Target, L-rhamnose mutarotase from Hyphomicrobiales: MPRHAWVLEVRPGFEDEYKRRHDEIWPELVEEIRRAGQRNYAVFRHGLTLFGTFECDDIEKVYAVMKDSEVFKRWGAFNANIMKAEINPETGYPYLLPKAWELEG

Starting binder, 87 residues: GLLERLEALQEFIMNIMKKLEKKKGMEELYIKFGAAFVIVESLVDAEKRAEKSKDKEKKKKVEEKIEKKLEKVIKAVGELLKELANQ

A model of the two together, with the target as the first chain:
Amino acid sequence: MPRHAWVLEVRPGFEDEYKRRHDEIWPELVEEIRRAGQRNYAVFRHGLTLFGTFECDDIEKVYAVMKDSEVFKRWGAFNANIMKAEINPETGYPYLLPKAWELEG
Amino acid sequence: GLLERLEALQEFIMNIMKKLEKKKGMEELYIKFGAAFVIVESLVDAEKRAEKSKDKEKKKKVEEKIEKKLEKVIKAVGELLKELANQ
């Protein structure tokens, strides 16, 4: 299952609030993530930089689900004051990082 | 200039969101201002990129599109302010 990654930013002073909001993630957003086929999703933070990773069999399905997802849009709007999430207008999802290297297995 | 106007609107919306975040009954309005903030921040980023352009004609066309979108979001924020005033 291919692994993907994105990088985003939390705004200064909102590092703990980011974790709190994600610990209280909306159940309907979790349903959208699962419907999109994303699995093994984790977010790491270093300073103000957020690194998200997930696996999926079909990245185009992720884009299609999230582009039309009112729940995903509302989640972005809800968090707008604590983080900056640059969205790729072509996909409706954050820009994915090019994979630099991966160890098989 | 255009960037300064965009950043002023961005800060204005952020300040409203800070006031609404902790108020019961304001959750939907808070999210609506958040949606406006996302749009304005994307316009700030687009204008910053346009200012780096060496092609003056392309820069002018991009900034015209940004101006049109700014007018739409100003109207949307105005409607949200009317909603807020009725609370």
């Amino acid at each position: 299952m291919p692994r993907h990654a994105w990088v985003l930013e939390v705004r200064p002073g909102f590092e703990d609030e980011y974790k709190r909001r994600h610990d209280e993630i909306w159940p309907e957003l979790v349903e959208e993530i699962r419907r999109a086929g994303q699995r093994n999703y984790a977010v790491f933070r270093h300073g103000l930089t957020l690194f998200g990773t997930f696996e999926c069999d079909d990245i185009e399905k992720v884009y299609a689900v999230m582009k039309d997802s009112e729940v995903f849009k509302r989640w972005g709007a809800f968090n707008a004051n604590i983080m900056k999430a640059e969205i790729n207008p072509e996909t409706g999802y954050p820009y994915l990082l090019p994979k630099a290297w991966e160890l098989e297995g | 200039g255009l960037l300064e106007r965009l950043e002023a609107l961005q800060e204005f919306i952020m300040n409203i969101m800070k006031k609404l975040e902790k108020k019961k009954g304001m959750e939907e309005l808070y999210i609506k201002f958040g949606a406006a903030f996302v749009i304005v921040e994307s316009l700030v980023d687009a204008e910053k990129r346009a200012e780096k352009s060496k092609d003056k004609e392309k820069k002018k066309k991009v900034e015209e599109k940004i101006e049109k979108k700014l007018e739409k979001v100003i109207k949307a924020v105005g409607e949200l302010l009317k909603e807020l005033a009725n609370q």

The site centres on a target helix carrying Lys73, Arg74, Ala77, Phe78 and Ala80, with Asn81, Lys84 and Glu86 in the loop beyond and Arg11, Phe14, Glu17 and Arg21 nearby. The binder meets it with helix 1, helix 2 and the loop between them. All structures and outcomes here are computed predictions, plausible but untested. Each mutant is compared with the parent, meaning the best design so far.

Bottom line on Lys18→Asn, Glu21→Phe and Ala35→Tyr: improved predicted binding. On helix 1, Asn18 hydrogen-bonds to target Asn81, where lysine had no lasting partner. In the loop, Phe21 gives up a salt bridge to target Arg21 and a hydrogen bond to Asn81, but replaces a like-charge approach to Glu17 with packing against Glu17 and Phe14. On helix 2, Tyr35 lies across target Lys73, Arg74 and Ala77, which alanine could hardly reach. Any of these could contribute, and all carry forward in the new parent.

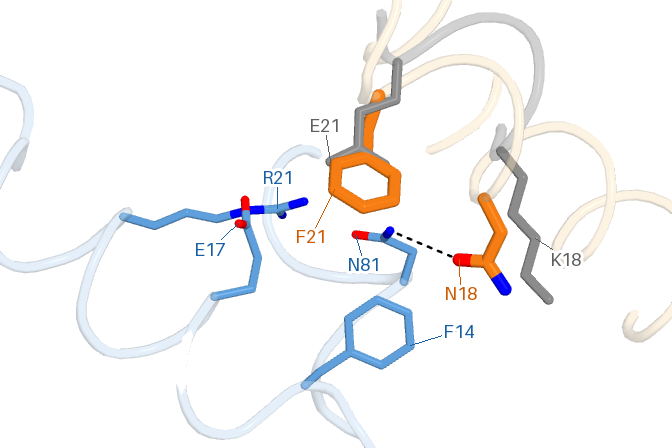
Glu21→Phe and Lys18→Asn by target Phe14, Glu17, Arg21 and Asn81, with old side chains gray, new ones orange and target residues blue. Dashes in these pictures mark polar contacts in a single prediction; the text goes by what most predictions agree on, which may be fewer bonds.

With Asn18→His and Ile31→Asp in place, predicted binding is much weaker than the parent's. His18 keeps the hydrogen bond to target Asn81, so I suspect helix 2 more. Ile31 rested against target Arg74 and Phe78, whereas aspartate only grazes them and brings a charge to a greasy spot. Binder Glu28 also loses its salt bridge to target Arg74.

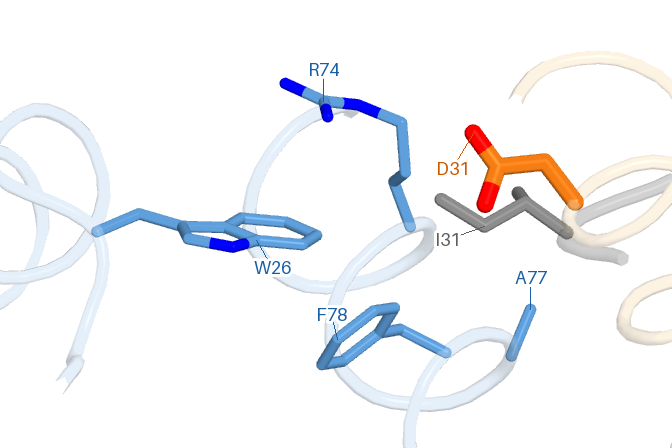
Ile31→Asp with target Trp26, Arg74, Ala77 and Phe78.

Honestly, the Met14→Glu, Asn18→Tyr mutant looks like a step backward in the model. Met14 lay against target Arg11 and Asn81, and Asn18 hydrogen-bonded to Asn81. Both replacements merely brush Asn81, so helix 1 probably suffers from a looser hold there.

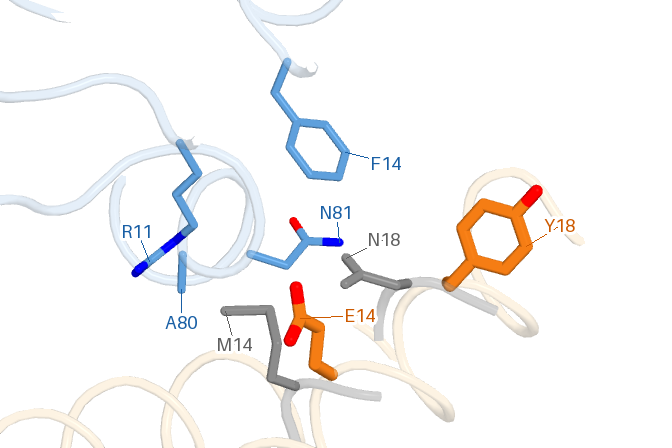
Met14→Glu and Asn18→Tyr with target Arg11, Phe14, Ala80 and Asn81.

Following Tyr35→Asn and Phe37→Trp, predicted binding is sharply reduced. On helix 2, Trp37 keeps phenylalanine's contacts with target Arg11 and Ala80, but short, polar Asn35 cannot cover Lys73, Arg74 and Ala77 as the ring did. Binder Tyr30 also loses its hydrogen bond to target Arg21. Lost coverage is a plausible cause, though tryptophan's bulk may matter too.

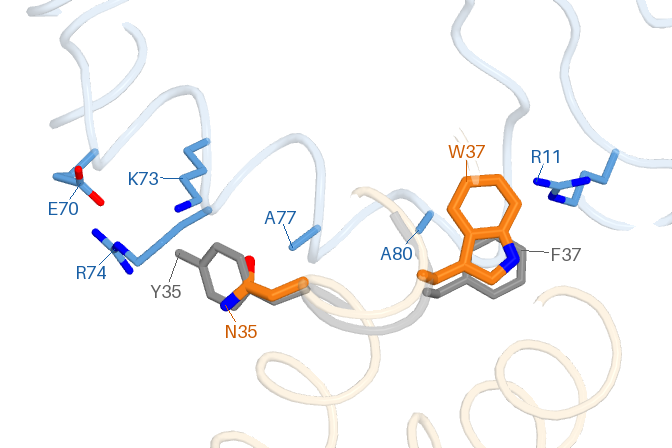
Tyr35→Asn and Phe37→Trp with target Arg11, Glu70, Lys73, Arg74, Ala77 and Ala80.

After Glu28→Gln, Gly34→Tyr and Tyr35→Gln, the modelled complex is far less stable. The binder has no reliable placement, so the new contacts are unknown. Gly34 on helix 2 sits close to target Ala77 and Ala80, and a ring may not fit there. The mutant also removes the charge that paired with target Arg74 and the ring at binder position 35.

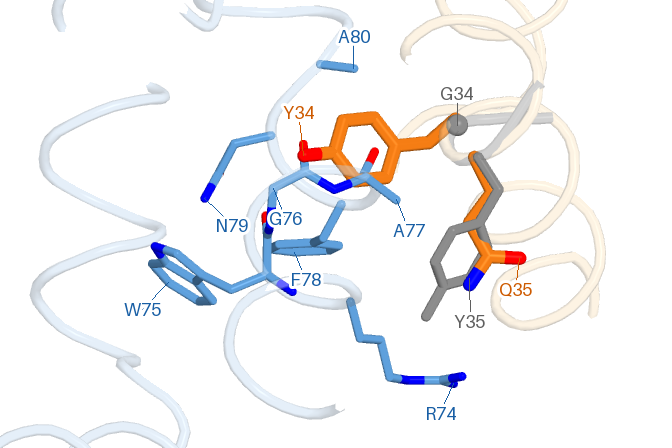
Gly34→Tyr and Tyr35→Gln, laid onto the parent's pose, with target residues Arg74 through Ala80.

The model places Met14→Lys with Phe37→Tyr far below the parent. Lys14 still touches target Asn81 but leaves Arg11, while Tyr37 keeps the old packing and adds a hydrogen bond to Arg11. These contacts don't explain so large a drop, though lysine near arginine could be repulsive.

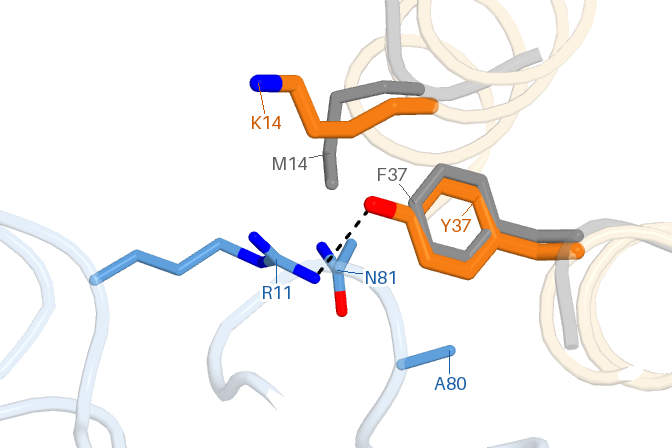
Phe37→Tyr and Met14→Lys with target Arg11, Ala80 and Asn81.

Bottom line on Tyr35→Ile and Glu41→Asp: poorer predicted binding. Ile35 reaches only target Ala77. Further along helix 2, the shorter acid at 41 switches its salt bridge from target Arg11 to Lys84. Binder Asp45 loses its own bridge to Lys84, and binder Phe37 loses touch with Arg11, so the cost may be spread around.

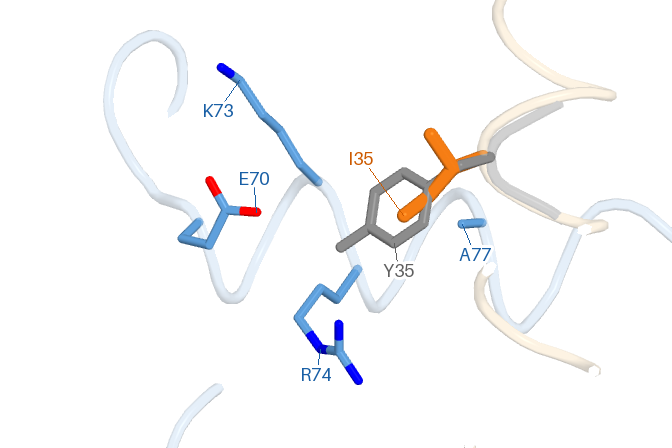
Tyr35→Ile with target Glu70, Lys73, Arg74 and Ala77.

With Asn18→Thr, Glu28→Gln and Glu41→Tyr in place, expected binding is much weaker. Thr18 loses the hydrogen bond to target Asn81, and Gln28 lets go of Arg74. Tyr41 leans on target Lys84 but cannot form a salt bridge with Arg11, and binder Asp45 loses its bridge to Lys84. Shedding so much polar pairing at once probably adds up.

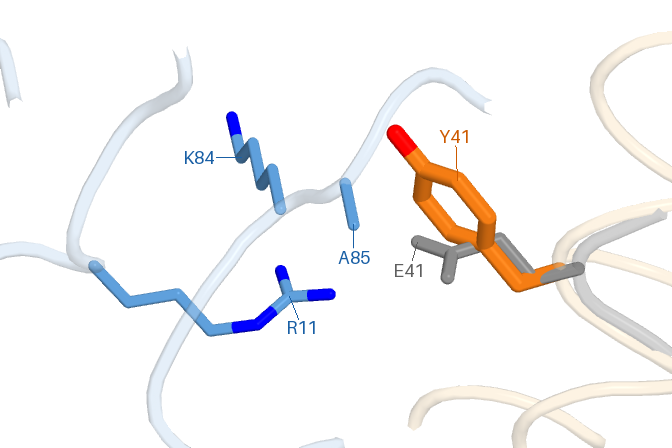
Glu41→Tyr with target Arg11, Lys84 and Ala85.

Honestly, the Met14→Val, Phe37→Leu mutant looks like an improvement in the model. Val14 keeps contact with target Arg11 but drops Asn81, while Leu37 keeps Ala80 but drops Arg11. The contacts alone don't explain the gain; perhaps smaller hydrophobic side chains let the surfaces settle together. This becomes the parent.

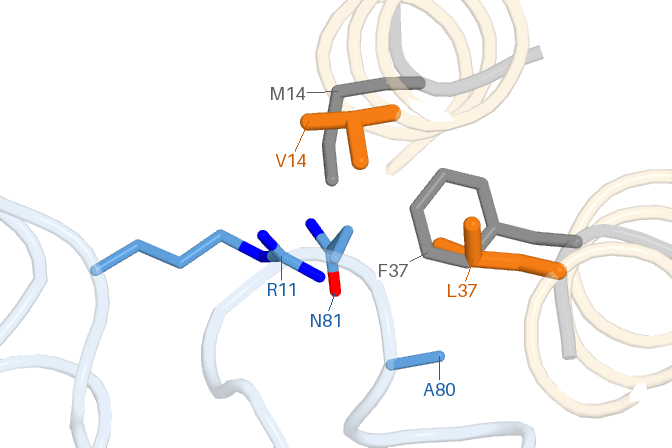
Met14→Val and Phe37→Leu with target Arg11, Ala80 and Asn81.

Following Glu28→Val and Ile31→Leu, predicted binding is essentially unaltered. Leu31 covers target Arg74, Ala77 and Phe78 just as isoleucine does. Val28 gives up the salt bridge to target Arg74, which suggests that bridge is dispensable. The parent stays.

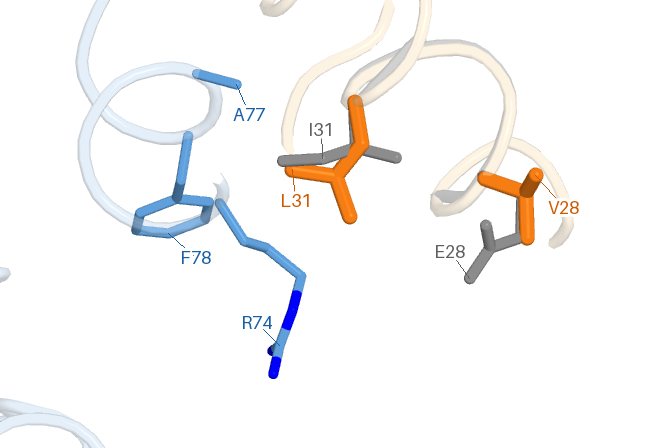
Ile31→Leu and Glu28→Val with target Arg74, Ala77 and Phe78.

After Gln10→Glu and Gly34→Asp, the modelled complex is far less stable. Gln10 on helix 1 only skimmed target Arg11, and the mutant cannot be placed with any certainty. As with tyrosine earlier, a side chain at binder position 34 may crowd target Ala77 and Ala80, this time with a charge too.

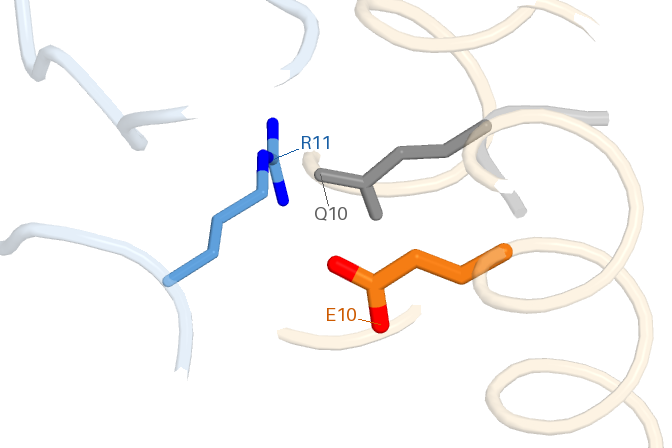
Gln10→Glu with target Arg11.

The model places Asn18→Asp with Phe21→Leu below the parent. Asp18 keeps the hydrogen bond to target Asn81. Phe21, which in this parent rests against target Arg21 and Phe78, gives way to a leucine that hardly engages anything, and binder Val14 slips off target Arg11. The lost packing may be responsible, or the new charge at 18.

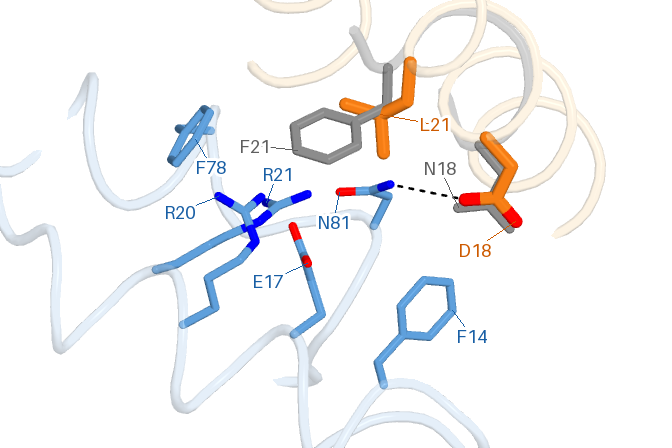
Phe21→Leu and Asn18→Asp with target Phe14, Glu17, Arg20, Arg21, Phe78 and Asn81.

Bottom line on Phe21→Glu, Lys23→Met and Asp45→Asn: predicted binding about the same. Glu21 regains its salt bridge to target Arg21 and hydrogen bond to Asn81, apparently offsetting the lost ring despite nearby Glu17. Loop position 23 stays out of the interface, and Asn45 touches target Glu86 without the charge repulsion. None of these is kept.

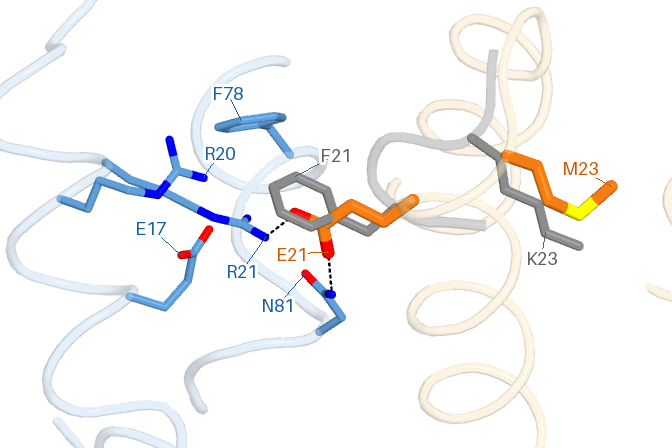
Phe21→Glu and Lys23→Met with target Glu17, Arg20, Arg21, Phe78 and Asn81.

With Met17→Ala and Arg49→Tyr in place, predicted binding is weaker. Met17 on helix 1 pressed against target Asn81, and alanine is too short to do much there. Arg49 on helix 2 had only glancing contacts around target Glu86, and tyrosine makes none that last. Binder Val14 also leaves target Arg11, so a looser helix 1 seems the likelier cause.

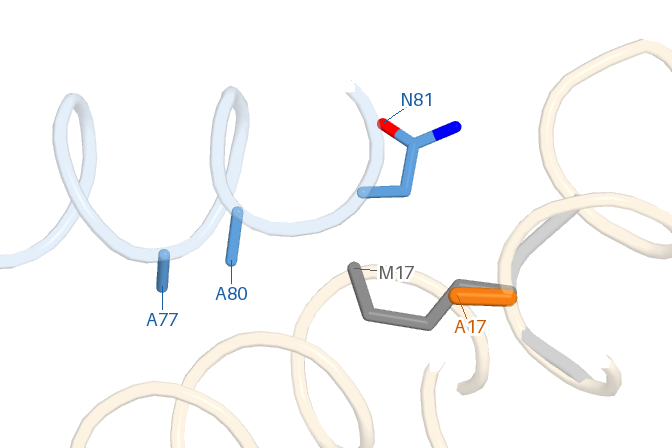
Met17→Ala with target Ala77, Ala80 and Asn81.

Honestly, the Met17→Gln, Tyr35→Ile mutant looks like a wash in the model. Gln17 stays against target Asn81 and adds hydrogen bonds to the backbone of Ala77 and Asn81. Ile35 loses target Arg74 but holds Lys73 and Ala77. Either isoleucine is adequate here or glutamine compensates for it, and the parent stays.

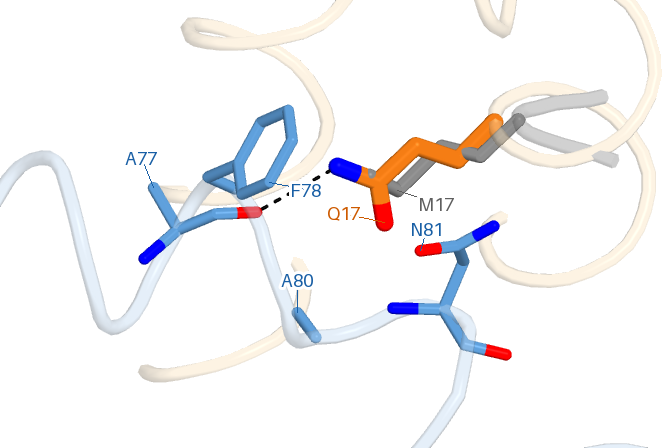
Met17→Gln with target Ala77, Phe78, Ala80 and Asn81.

Following Tyr30→His and Leu37→Thr, predicted binding is largely unchanged. On helix 2, His30 loses tyrosine's hydrogen bonds to target Arg21 and Asn81, but still bonds to the Phe78 backbone and nestles against Phe78 and Asn81. Thr37 touches target Ala80 as leucine did. Small gains elsewhere, such as binder Met17 reaching target Ala80, may balance the losses. Neither mutation is kept.

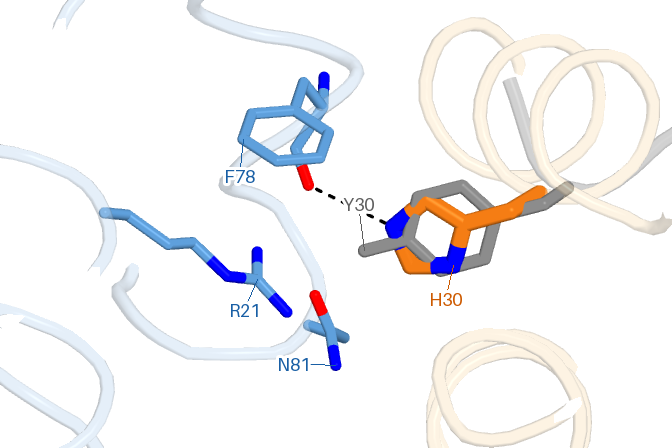
Tyr30→His with target Arg21, Phe78 and Asn81.

After Gln10→Glu and Glu41→Met, the modelled complex is more stable. Glu10 takes over the salt bridge to target Arg11 from binder position 41, where methionine now lies along target Lys84, whose long stem suits a hydrophobic neighbour. Binder Val38 also meets target Ala77, and binder Arg49 pairs with target Glu86. The credit can't be divided, but Glu10 being acceptable here points to Gly34→Asp as the earlier problem. Both mutations are kept.

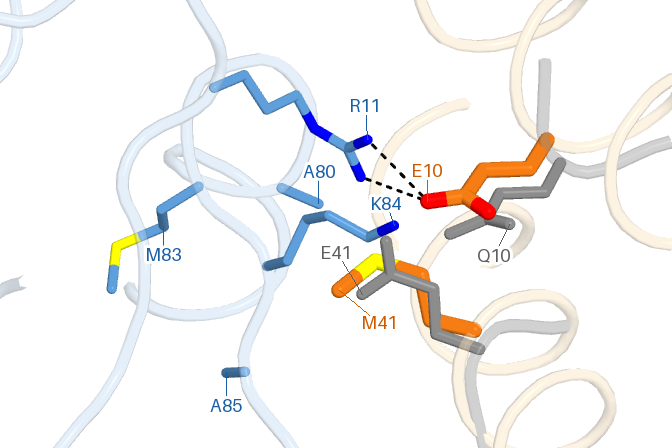
Glu41→Met and Gln10→Glu with target Arg11, Ala80, Met83, Lys84 and Ala85.

That mutant is the best overall, with a confidently modelled interface and far better predicted binding than the start. It carries Gln10→Glu, Met14→Val, Lys18→Asn, Glu21→Phe, Ala35→Tyr, Phe37→Leu and Glu41→Met.

Final binder: GLLERLEALEEFIVNIMNKLFKKKGMEELYIKFGYALVIVMSLVDAEKRAEKSKDKEKKKKVEEKIEKKLEKVIKAVGELLKELANQ

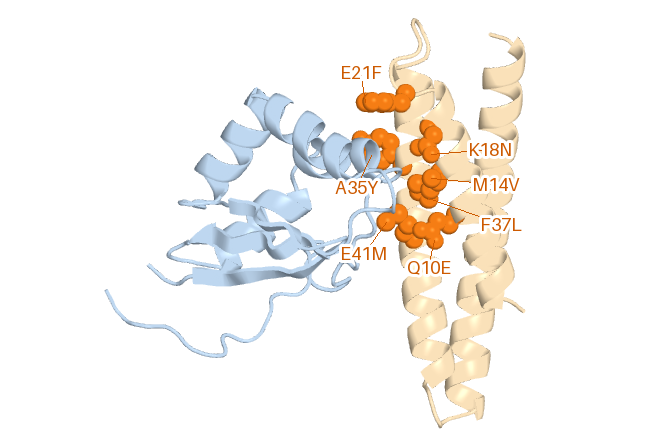
The whole final complex, target pale blue and binder pale orange, with side chains that differ from the start as orange spheres.

So what does this target want? The predictions favor close, mostly hydrophobic coverage of its helix from Lys73 to Ala80. On the binder, that means isoleucine or leucine at 31, glycine at 34, tyrosine or possibly isoleucine at 35, and a modest side chain such as leucine or threonine at 37. They also favor surrounding target Asn81, using methionine or glutamine at 17, asparagine at 18 and a hydrogen-bonding ring at 30. Binder position 21 can face target Arg21 with either phenylalanine or glutamate. Around the edge, the favored arrangement puts Glu10 and Val14 by target Arg11, Met41 along target Lys84, and Arg49 opposite target Glu86.

The things to avoid are inferred from combined mutations, so hold them loosely. On the binder, the predictions disfavor bulk or charge at 34, charge at 14 or 31, polar amides at 35, larger rings at 37, and shortening 17 until it falls away from target Asn81.